The target is a DNA/pantothenate metabolism flavoprotein C-terminal domain-containing protein from the BOP clade.

Target sequence: MVAADDPESFFATAPPLRDADAVAARLRDFIARNSRCPADGGRRIVCVTSGGTTVPLEQRCVRYIDNFSSGHRGAASTEYFLKAGYAVIFVHRRGSCQPYCRFLPDNSFLKFFDVDAESKVQVAESHATIVTKAIGDYCKAIEGGSLLKLPFTTIFEYLQLLKIVATSISSVGPRGMFYLAAAVSDFYVPWDSMVCF

Starting binder: MKNKYILITRNKDGTYDLAIIADGKIVGFLKDVDEEENFKAVDDFVDGEFEEDDDEDLEIDDELLDFILDYLDEEGDFIIVIVVDDD

Structure prediction before any mutation:
């Protein structure tokens, strides 16, 4: 395993983020939206990282090392920052705990619903309050434009996303903030040194 | 301008320790705080001031984290919160 070198060397040799231009465009729109209002120069913007990274050992990623984290802390912190009036860029491991879902465990997903006599799906009465609150808070954050979610799986995707986010929010100066809660490996294998086959 | 750092250590008992760092110096400590107090302290630091009264330096023993922090320091003036678990 090769430890990380300097940033320039890493980014020169790492695989590019597949949708980097689209991510940059989404970030630009998000920042513009949250920088206009309120009248005091806009919301503070925090990038919360959450979950663990996969470190591929080969380019097809058949073998890998996974740094597990449920993402519960990053999701909780995102909910806190949103409640406090921040705009949040949630950089998260695919499949990790999501904001407003911390008390809705995936392994019991079907228990939150039932089917009435007319085959209509509805929220189970026993969970109606928690599900309704979760949906309301999530929709307010997403549709209100204060939450942007950017998924990753590998350490390369994670670092490429961090680069794009840092470049994008540098324009807001001290109103920009990073909350680095994701679990990352101390090591990676340089992409161009991996077995392609 | 130098970035400002908060180092949060999640203790095994579920409490948090916070070290507030400005200009390479620790300017505040909170020990054994609960989750709510932890988030309040982060928000208070962003909005307010901590007085300098400590001479301990930040020590990070993680090459990848150092890489990330060095990169962020070059990119802009951010407030950076680092969350680690107690070993």
């Amino acid at each position: 395993m090769v430890a990380a070198d300097d940033p320039e060397s890493f980014f020169a040799t790492a695989p590019p983020l597949r949708d980097a231009d689209a991510v940059a465009a989404r970030l630009r729109d998000f920042i513009a939206r949250n920088s206009r209002c309120p009248a005091d120069g806009g919301r503070r913007i925090v990038c919360v990282t959450s979950g663990g990274t996969t470190v591929p050992l080969e380019q097809r990623c058949v073998r890998y090392i996974d740094n597990f984290s449920s993402g519960h802390r990053g999701a909780a912190s995102t909910e806190y920052f949103l409640k406090a009036g921040y705009a949040v860029i949630f950089v998260h491991r695919r499949g990790s705990c999501q904001p407003y879902c911390r008390f809705l465990p995936d392994n019991s997903f079907l228990k939150f619903f039932d089917v009435d006599a007319e085959s209509k799906v509805q929220v189970a009465e026993s969970h109606a309050t928690i599900v309704t609150k979760a949906i309301g808070d999530y929709c307010k954050a997403i549709e209100g434009g204060s939450l942007l979610k950017l998924p990753f799986t590998t350490i390369f995707e994670y670092l490429q996303l961090l680069k794009i986010v840092a470049t994008s929010i540098s324009s807001v100066g001290p109103r920009g903030m990073f909350y680095l809660a994701a679990a990352v490996s101390d090591f990676y294998v340089p992409w161009d040194s991996m077995v392609c086959f | 301008m130098k970035n400002k750092y908060i180092l949060i250590t999640r203790n095994k008992d579920g409490t948090y320790d916070l070290a507030i760092i400005a200009d390479g110096k620790i300017v505040g400590f909170l020990k054994d705080v609960d989750e709510e107090e932890n988030f309040k302290a982060v928000d208070d630091f962003v909005d307010g001031e901590f007085e300098e009264d400590d001479d301990e330096d930040l020590e990070i023993d993680d090459e990848l984290l150092d890489f990330i922090l060095d990169y962020l320091d070059e990119e802009g003036d951010f407030i950076i919160v680092i969350v680690v678990d107690d070993d």

All structures, and all judgments of whether binding improves, worsens or stays level, are computed rather than measured.

Binder mutations F39->Y and D43->H, both in helix 1, make no predicted difference to complex formation. Y39 adds a hydrogen bond to target S77 but leaves target Y179, while H43 keeps the aspartate's hydrogen bond to target Y86. The starting design remains the baseline.

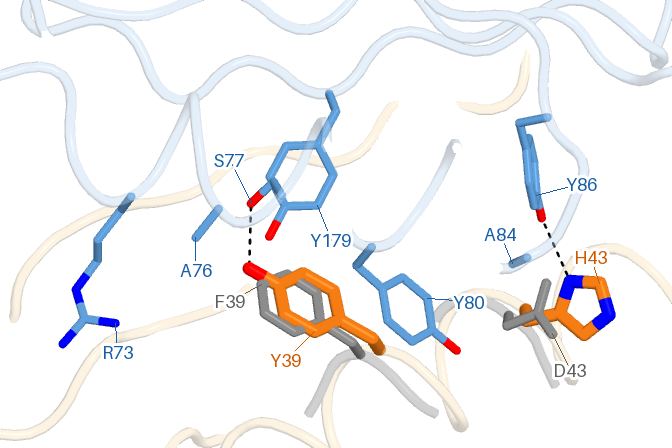
F39->Y and D43->H near target S77, Y80, Y86 and Y179, with old side chains gray, new ones orange and target residues blue. Throughout, dashed lines are the polar contacts of just the one model drawn; only those that persist from model to model count as bonds in the text.

Trying N38->G with Y71->A, modelled binding drops sharply. No reliable pose emerges. In helix 2, Y71 rests on target P7, F11 and K163, a patch alanine is probably too small to cover. N38 only grazes the target, but glycine could also loosen helix 1.

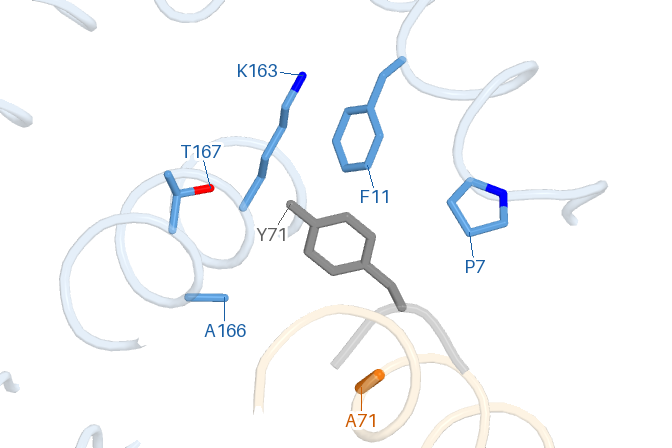
Y71->A laid onto the baseline pose, near target P7, F11 and K163.

With D77->I and I80->Y in place, predicted binding is far weaker than the baseline's. The model cannot place this mutant with confidence. Loop residue D77 only brushes target G173, P174 and G176, and I80 in strand 4 only brushes target F178 and L180, so lost contacts explain little.

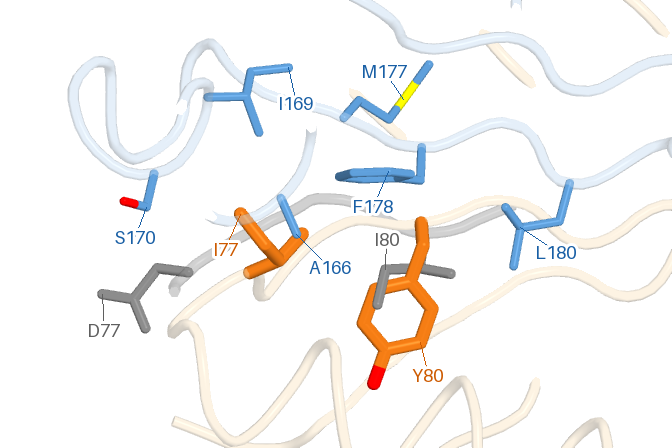
D77->I and I80->Y near target M177, F178 and L180.

E63->S with Y71->L brings no change in predicted binding. Position 63 stays at the margin of the interface. L71 gives up target P7 but holds target F11 and K163, suggesting that an aliphatic side chain can replace the ring. The baseline is unchanged.

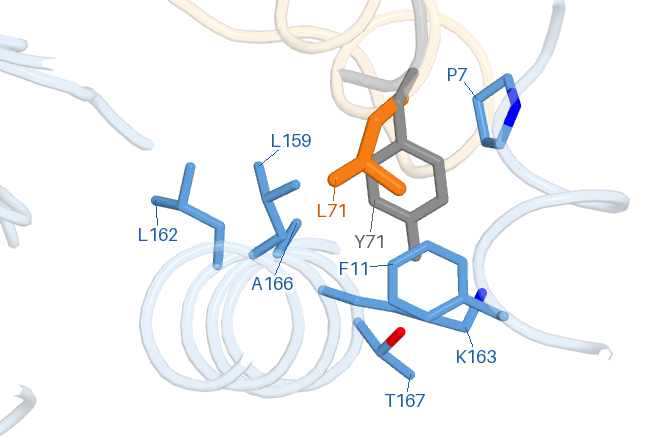
Y71->L near target P7, F11 and K163.

On trying K40->E with I68->A, binding drops, per the model. Position 40 has no lasting target contact either way. I68 in helix 2 sits against target L159 and L162, which alanine scarcely reaches, so lost hydrophobic packing is the likelier cause.

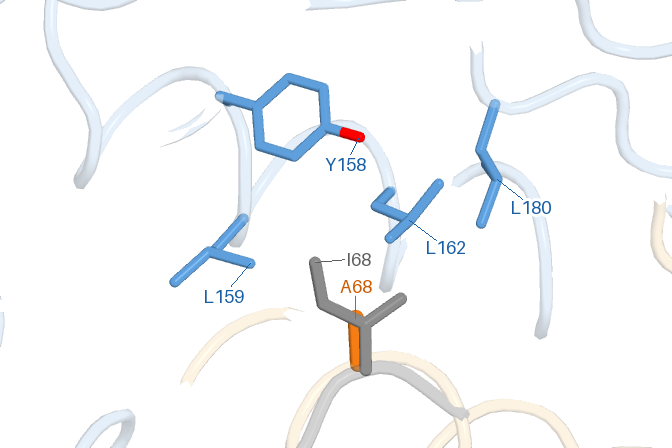
I68->A near target L159 and L162.

With F39->Y and F78->P, predicted binding is stronger than the baseline's. Y39 hydrogen-bonds to target S77 and lies against target Y80, F81 and Y179. In the loop before strand 4, P78 keeps target F178 but gives up the phenylalanine's reach to target A166, I169, S170 and G176. The pose shifts, bringing binder F67 onto target F11 and binder E74 onto target A166. Proline may stiffen the loop usefully, though neither mutation is tested alone. Both enter the baseline.

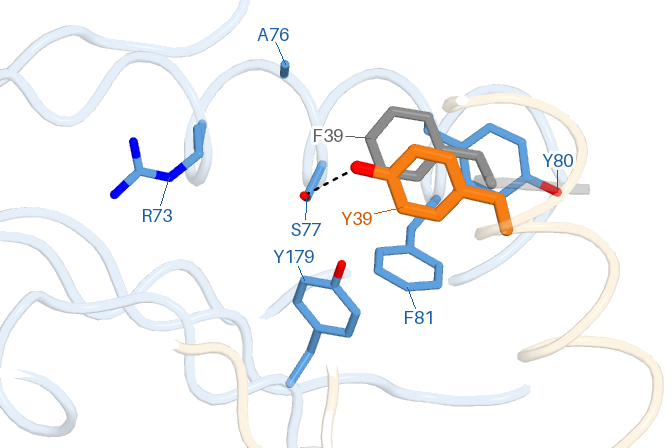
F39->Y near target S77, Y80, F81 and Y179.

I8->M with I68->V gives a large predicted loss in complex formation. In strand 1, M8 touches target Y179 just as isoleucine does. The shorter V68 trades target L159 for F187, and in the shifted pose binder Y39 and F67 lose some packing. Together with the alanine mutant, this suggests position 68 needs isoleucine's bulk.

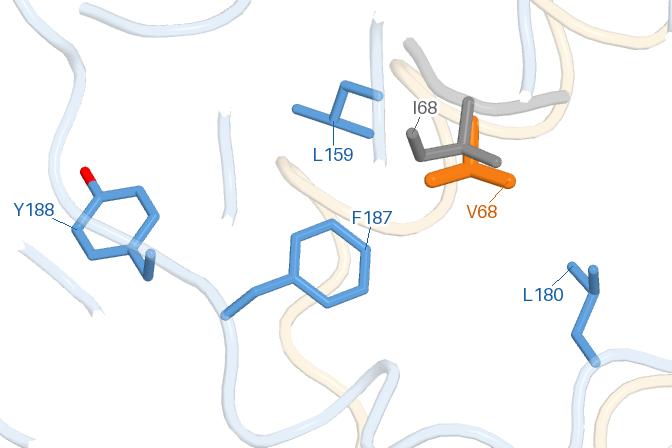
I68->V near target L159 and F187.

Trying D62->L with Y71->D, modelled binding falls steeply. The complex has no dependable pose. Loop residue D62 hardly meets target Y188 and V189, whereas Y71 leans on target K163. Aspartate might seem suited to that lysine, but it is short and charged, and the nearby surface is largely hydrophobic.

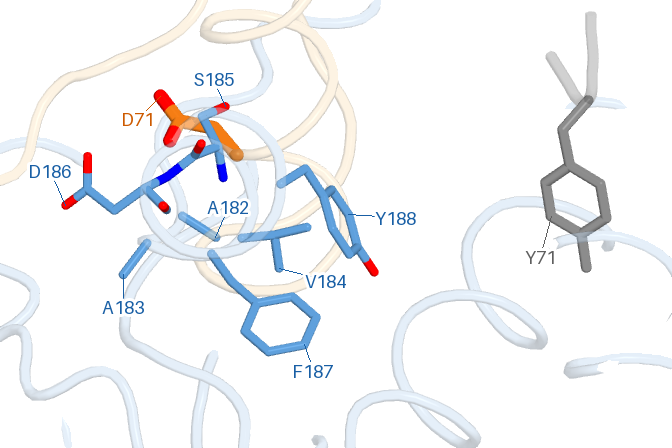
The Y71->D mutant laid onto the baseline pose, with target residues A182 to Y188 drawn.

With I79->L and D87->E, predicted binding is much weaker than the baseline's. In strand 4, L79 retains the backbone hydrogen bonds to target G176 and F178 and the packing on target M177. Position 87 stays free of steady contact. However, the pose shifts, and binder I82 and V83 lose their packing on target L180. Isoleucine's β-branching may support the strand better, but the local contacts do not explain so large a drop.

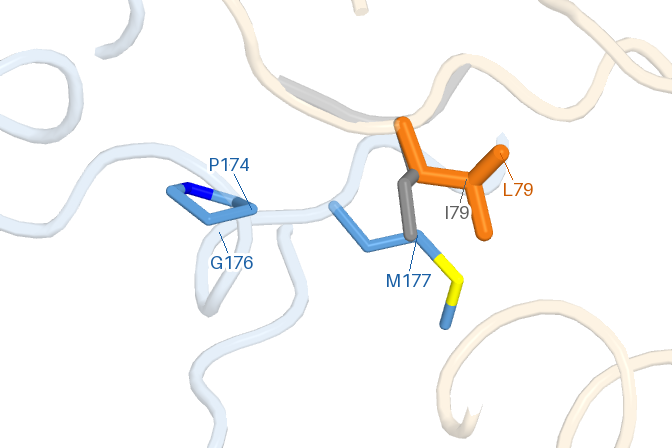
I79->L near target G176 and M177.

D47->N with Y71->L yields a predicted gain in complex formation. In helix 1, N47 replaces a salt bridge to target R44 with a hydrogen bond. L71 moves from the tyrosine's contact with target K163 to the nonpolar P7, F11 and L162, a good match for leucine, and binder F67 gains target D6 and F10 while leaving F11. Since Y71->L was neutral alongside E63->S, the gain may depend on N47 or the altered baseline. Both mutations are carried forward.

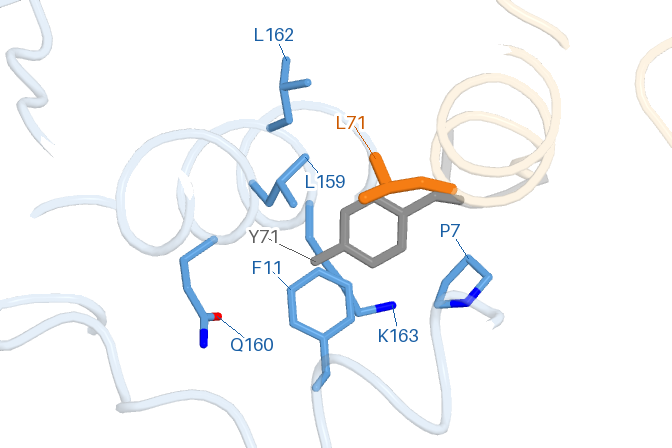
Y71->L near target P7, F11, L162 and K163.

On trying R10->E with E75->I, binding drops, per the model. The new contacts look attractive: E10 in strand 1 turns a like-charge encounter with target R73 into a salt bridge, and loop residue I75 settles on target K163, A166 and T167. Yet neighbouring binder E74 loses its packing on A166.

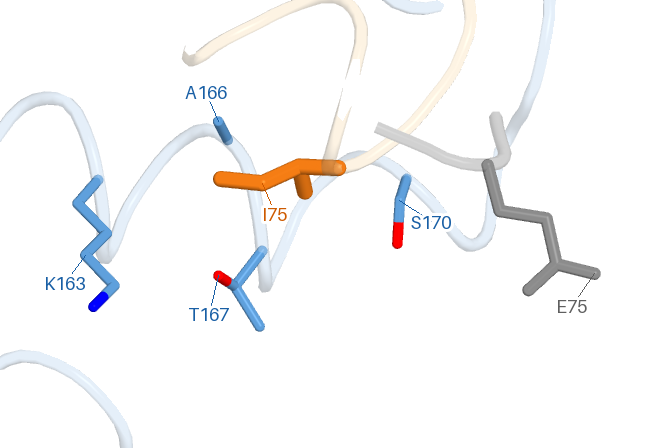
E75->I near target K163, A166 and T167, with the baseline binder laid onto the mutant's pose.

With N11->K and E75->I, predicted binding is again weaker than the baseline's. Position 11 makes no steady target contact, while I75 occupies the same patch and binder E74 again loses target A166. The shared isoleucine is the likely liability, perhaps because it displaces its neighbour.

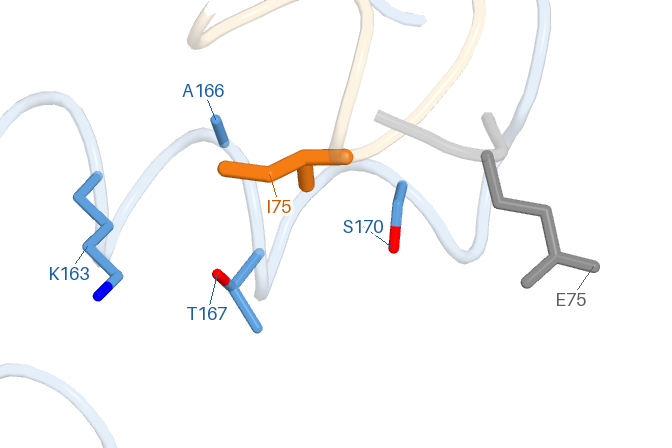
E75->I in the N11->K mutant, near target K163, A166 and T167, with the baseline binder overlaid.

L72->W with V81->L causes a large predicted loss. No convincing pose is found. In the baseline, L72 in helix 2 rests on target F178, and V81 in strand 4 pairs through its backbone with target F178 and L180 while touching Y179. Tryptophan may crowd this site, or leucine may suit the strand less well than valine.

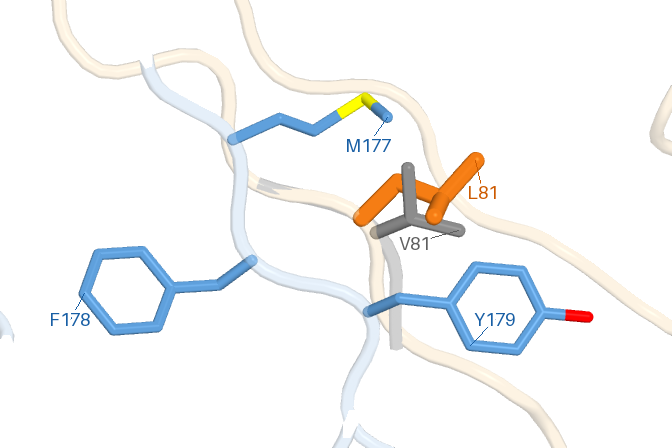
V81->L near target M177, F178 and Y179.

Trying D43->N with P78->D, modelled binding plunges. The mutant cannot be docked reliably. Baseline D43 hydrogen-bonds to target Y80, a role asparagine could plausibly fill. Aspartate at 78 is more suspect, as it swaps a rigid, nonpolar contact with target F178 for a charge.

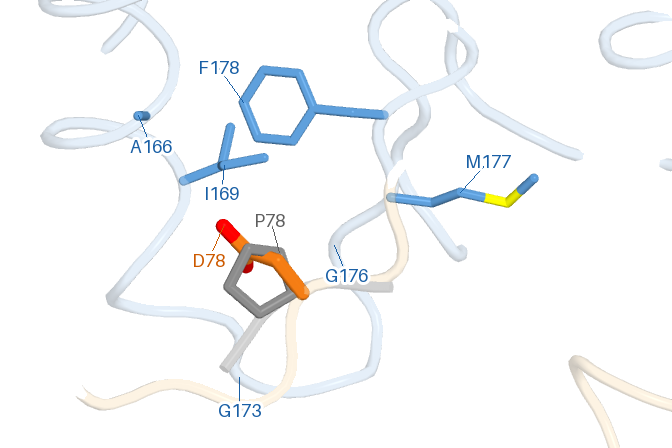
P78->D laid onto the baseline pose, near target G176, M177 and F178.

With L64->N and F67->W, predicted binding is far below the baseline's. The binder adopts a different pose in which neither helix 2 position holds the target. L64 gives up target V184 and D186, and F67 its seat among target D5, D6, P7, F10 and L159. Either the polar asparagine or the larger ring could be responsible.

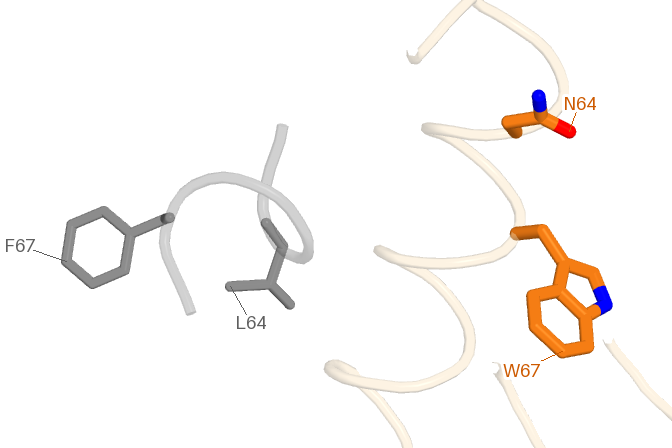
L64->N and F67->W, with the baseline binder laid onto the mutant's pose.

R10->L with L64->I makes no predicted difference. L10 lies against target R73 without the charge repulsion, while I64 keeps target D186 but loses V184. Both changes may be minor, or they may cancel. The baseline stays.

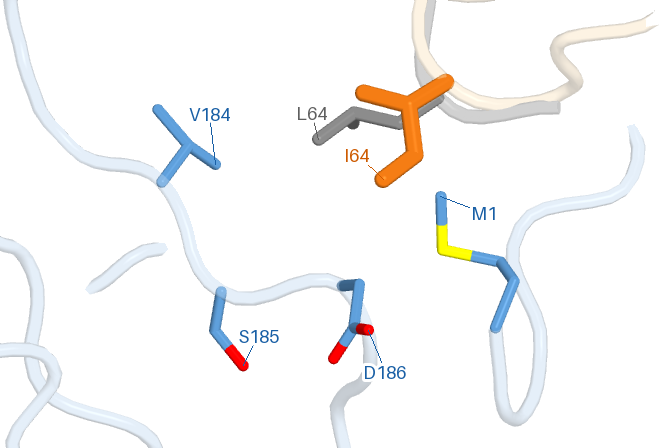
L64->I near target V184 and D186.

On trying D43->N with D86->E, binding holds steady, per the model. N43 hydrogen-bonds to target Y86 in place of Y80, and binder position 86 has no steady contact before or after. This tolerance points to P78->D as the cause of the earlier collapse. Neither mutation is kept.

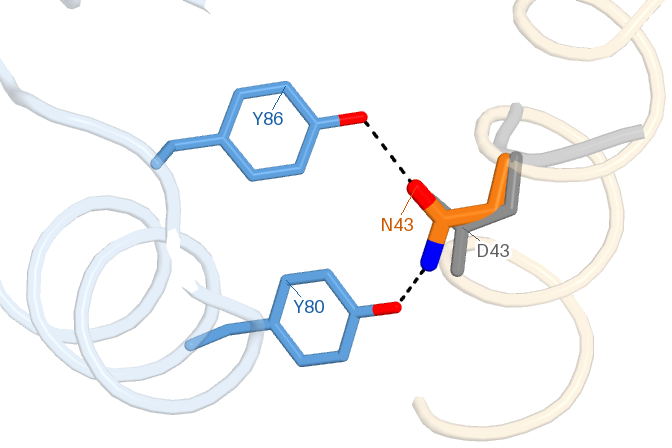
D43->N near target Y80 and Y86.

The best design carries F39->Y, D47->N, Y71->L and F78->P. It has a confidently modelled interface and is predicted to bind far better than the starting design.

Final binder: MKNKYILITRNKDGTYDLAIIADGKIVGFLKDVDEEENYKAVDDFVNGEFEEDDDEDLEIDDELLDFILDLLDEEGDPIIVIVVDDD

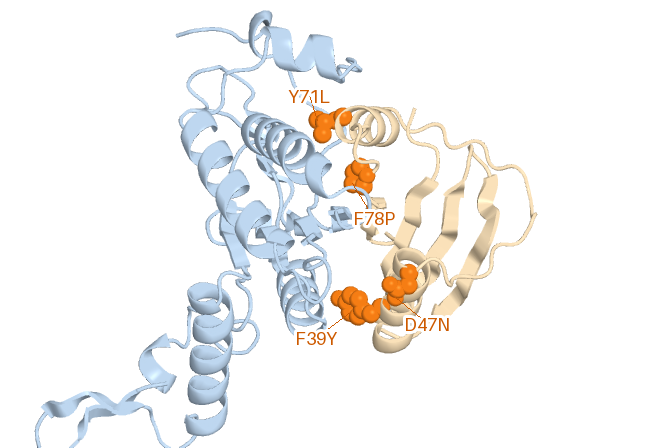
The final complex, with the target pale blue, the binder pale orange and side chains that differ from the start as orange spheres.

For this target, the predictions favor a binder that pairs a strand with the target's G176 to L180 segment and packs helices alongside it. Binder I79, V81 and V83 supply the backbone hydrogen bonds, and their β-branched side chains are best kept, as mutants with leucine at 79 or 81 fare badly. Binder P78 and L72 cover target F178, where a charge at 78 or a much larger residue at 72 appears unwelcome.

On binder helix 2, the predictions favor well-fitted hydrophobic side chains: leucine or isoleucine at 64 by target D186, phenylalanine at 67 against target P7, F10 and L159, isoleucine at 68, and leucine at 71 against target P7, F11 and L162, with tyrosine also workable there. On binder helix 1, they favor Y39 against target S77 and Y80, a hydrogen-bonding residue at 43 for target Y80 or Y86, and N47 facing target R44.

They disfavor shrinking binder position 68, alanine or aspartate at 71, isoleucine at 75, and the pairs N64 with W67 and I77 with Y80. Because every mutant carries two mutations, these single-position preferences are inferences, and extra contacts alone do not ensure stronger predicted binding.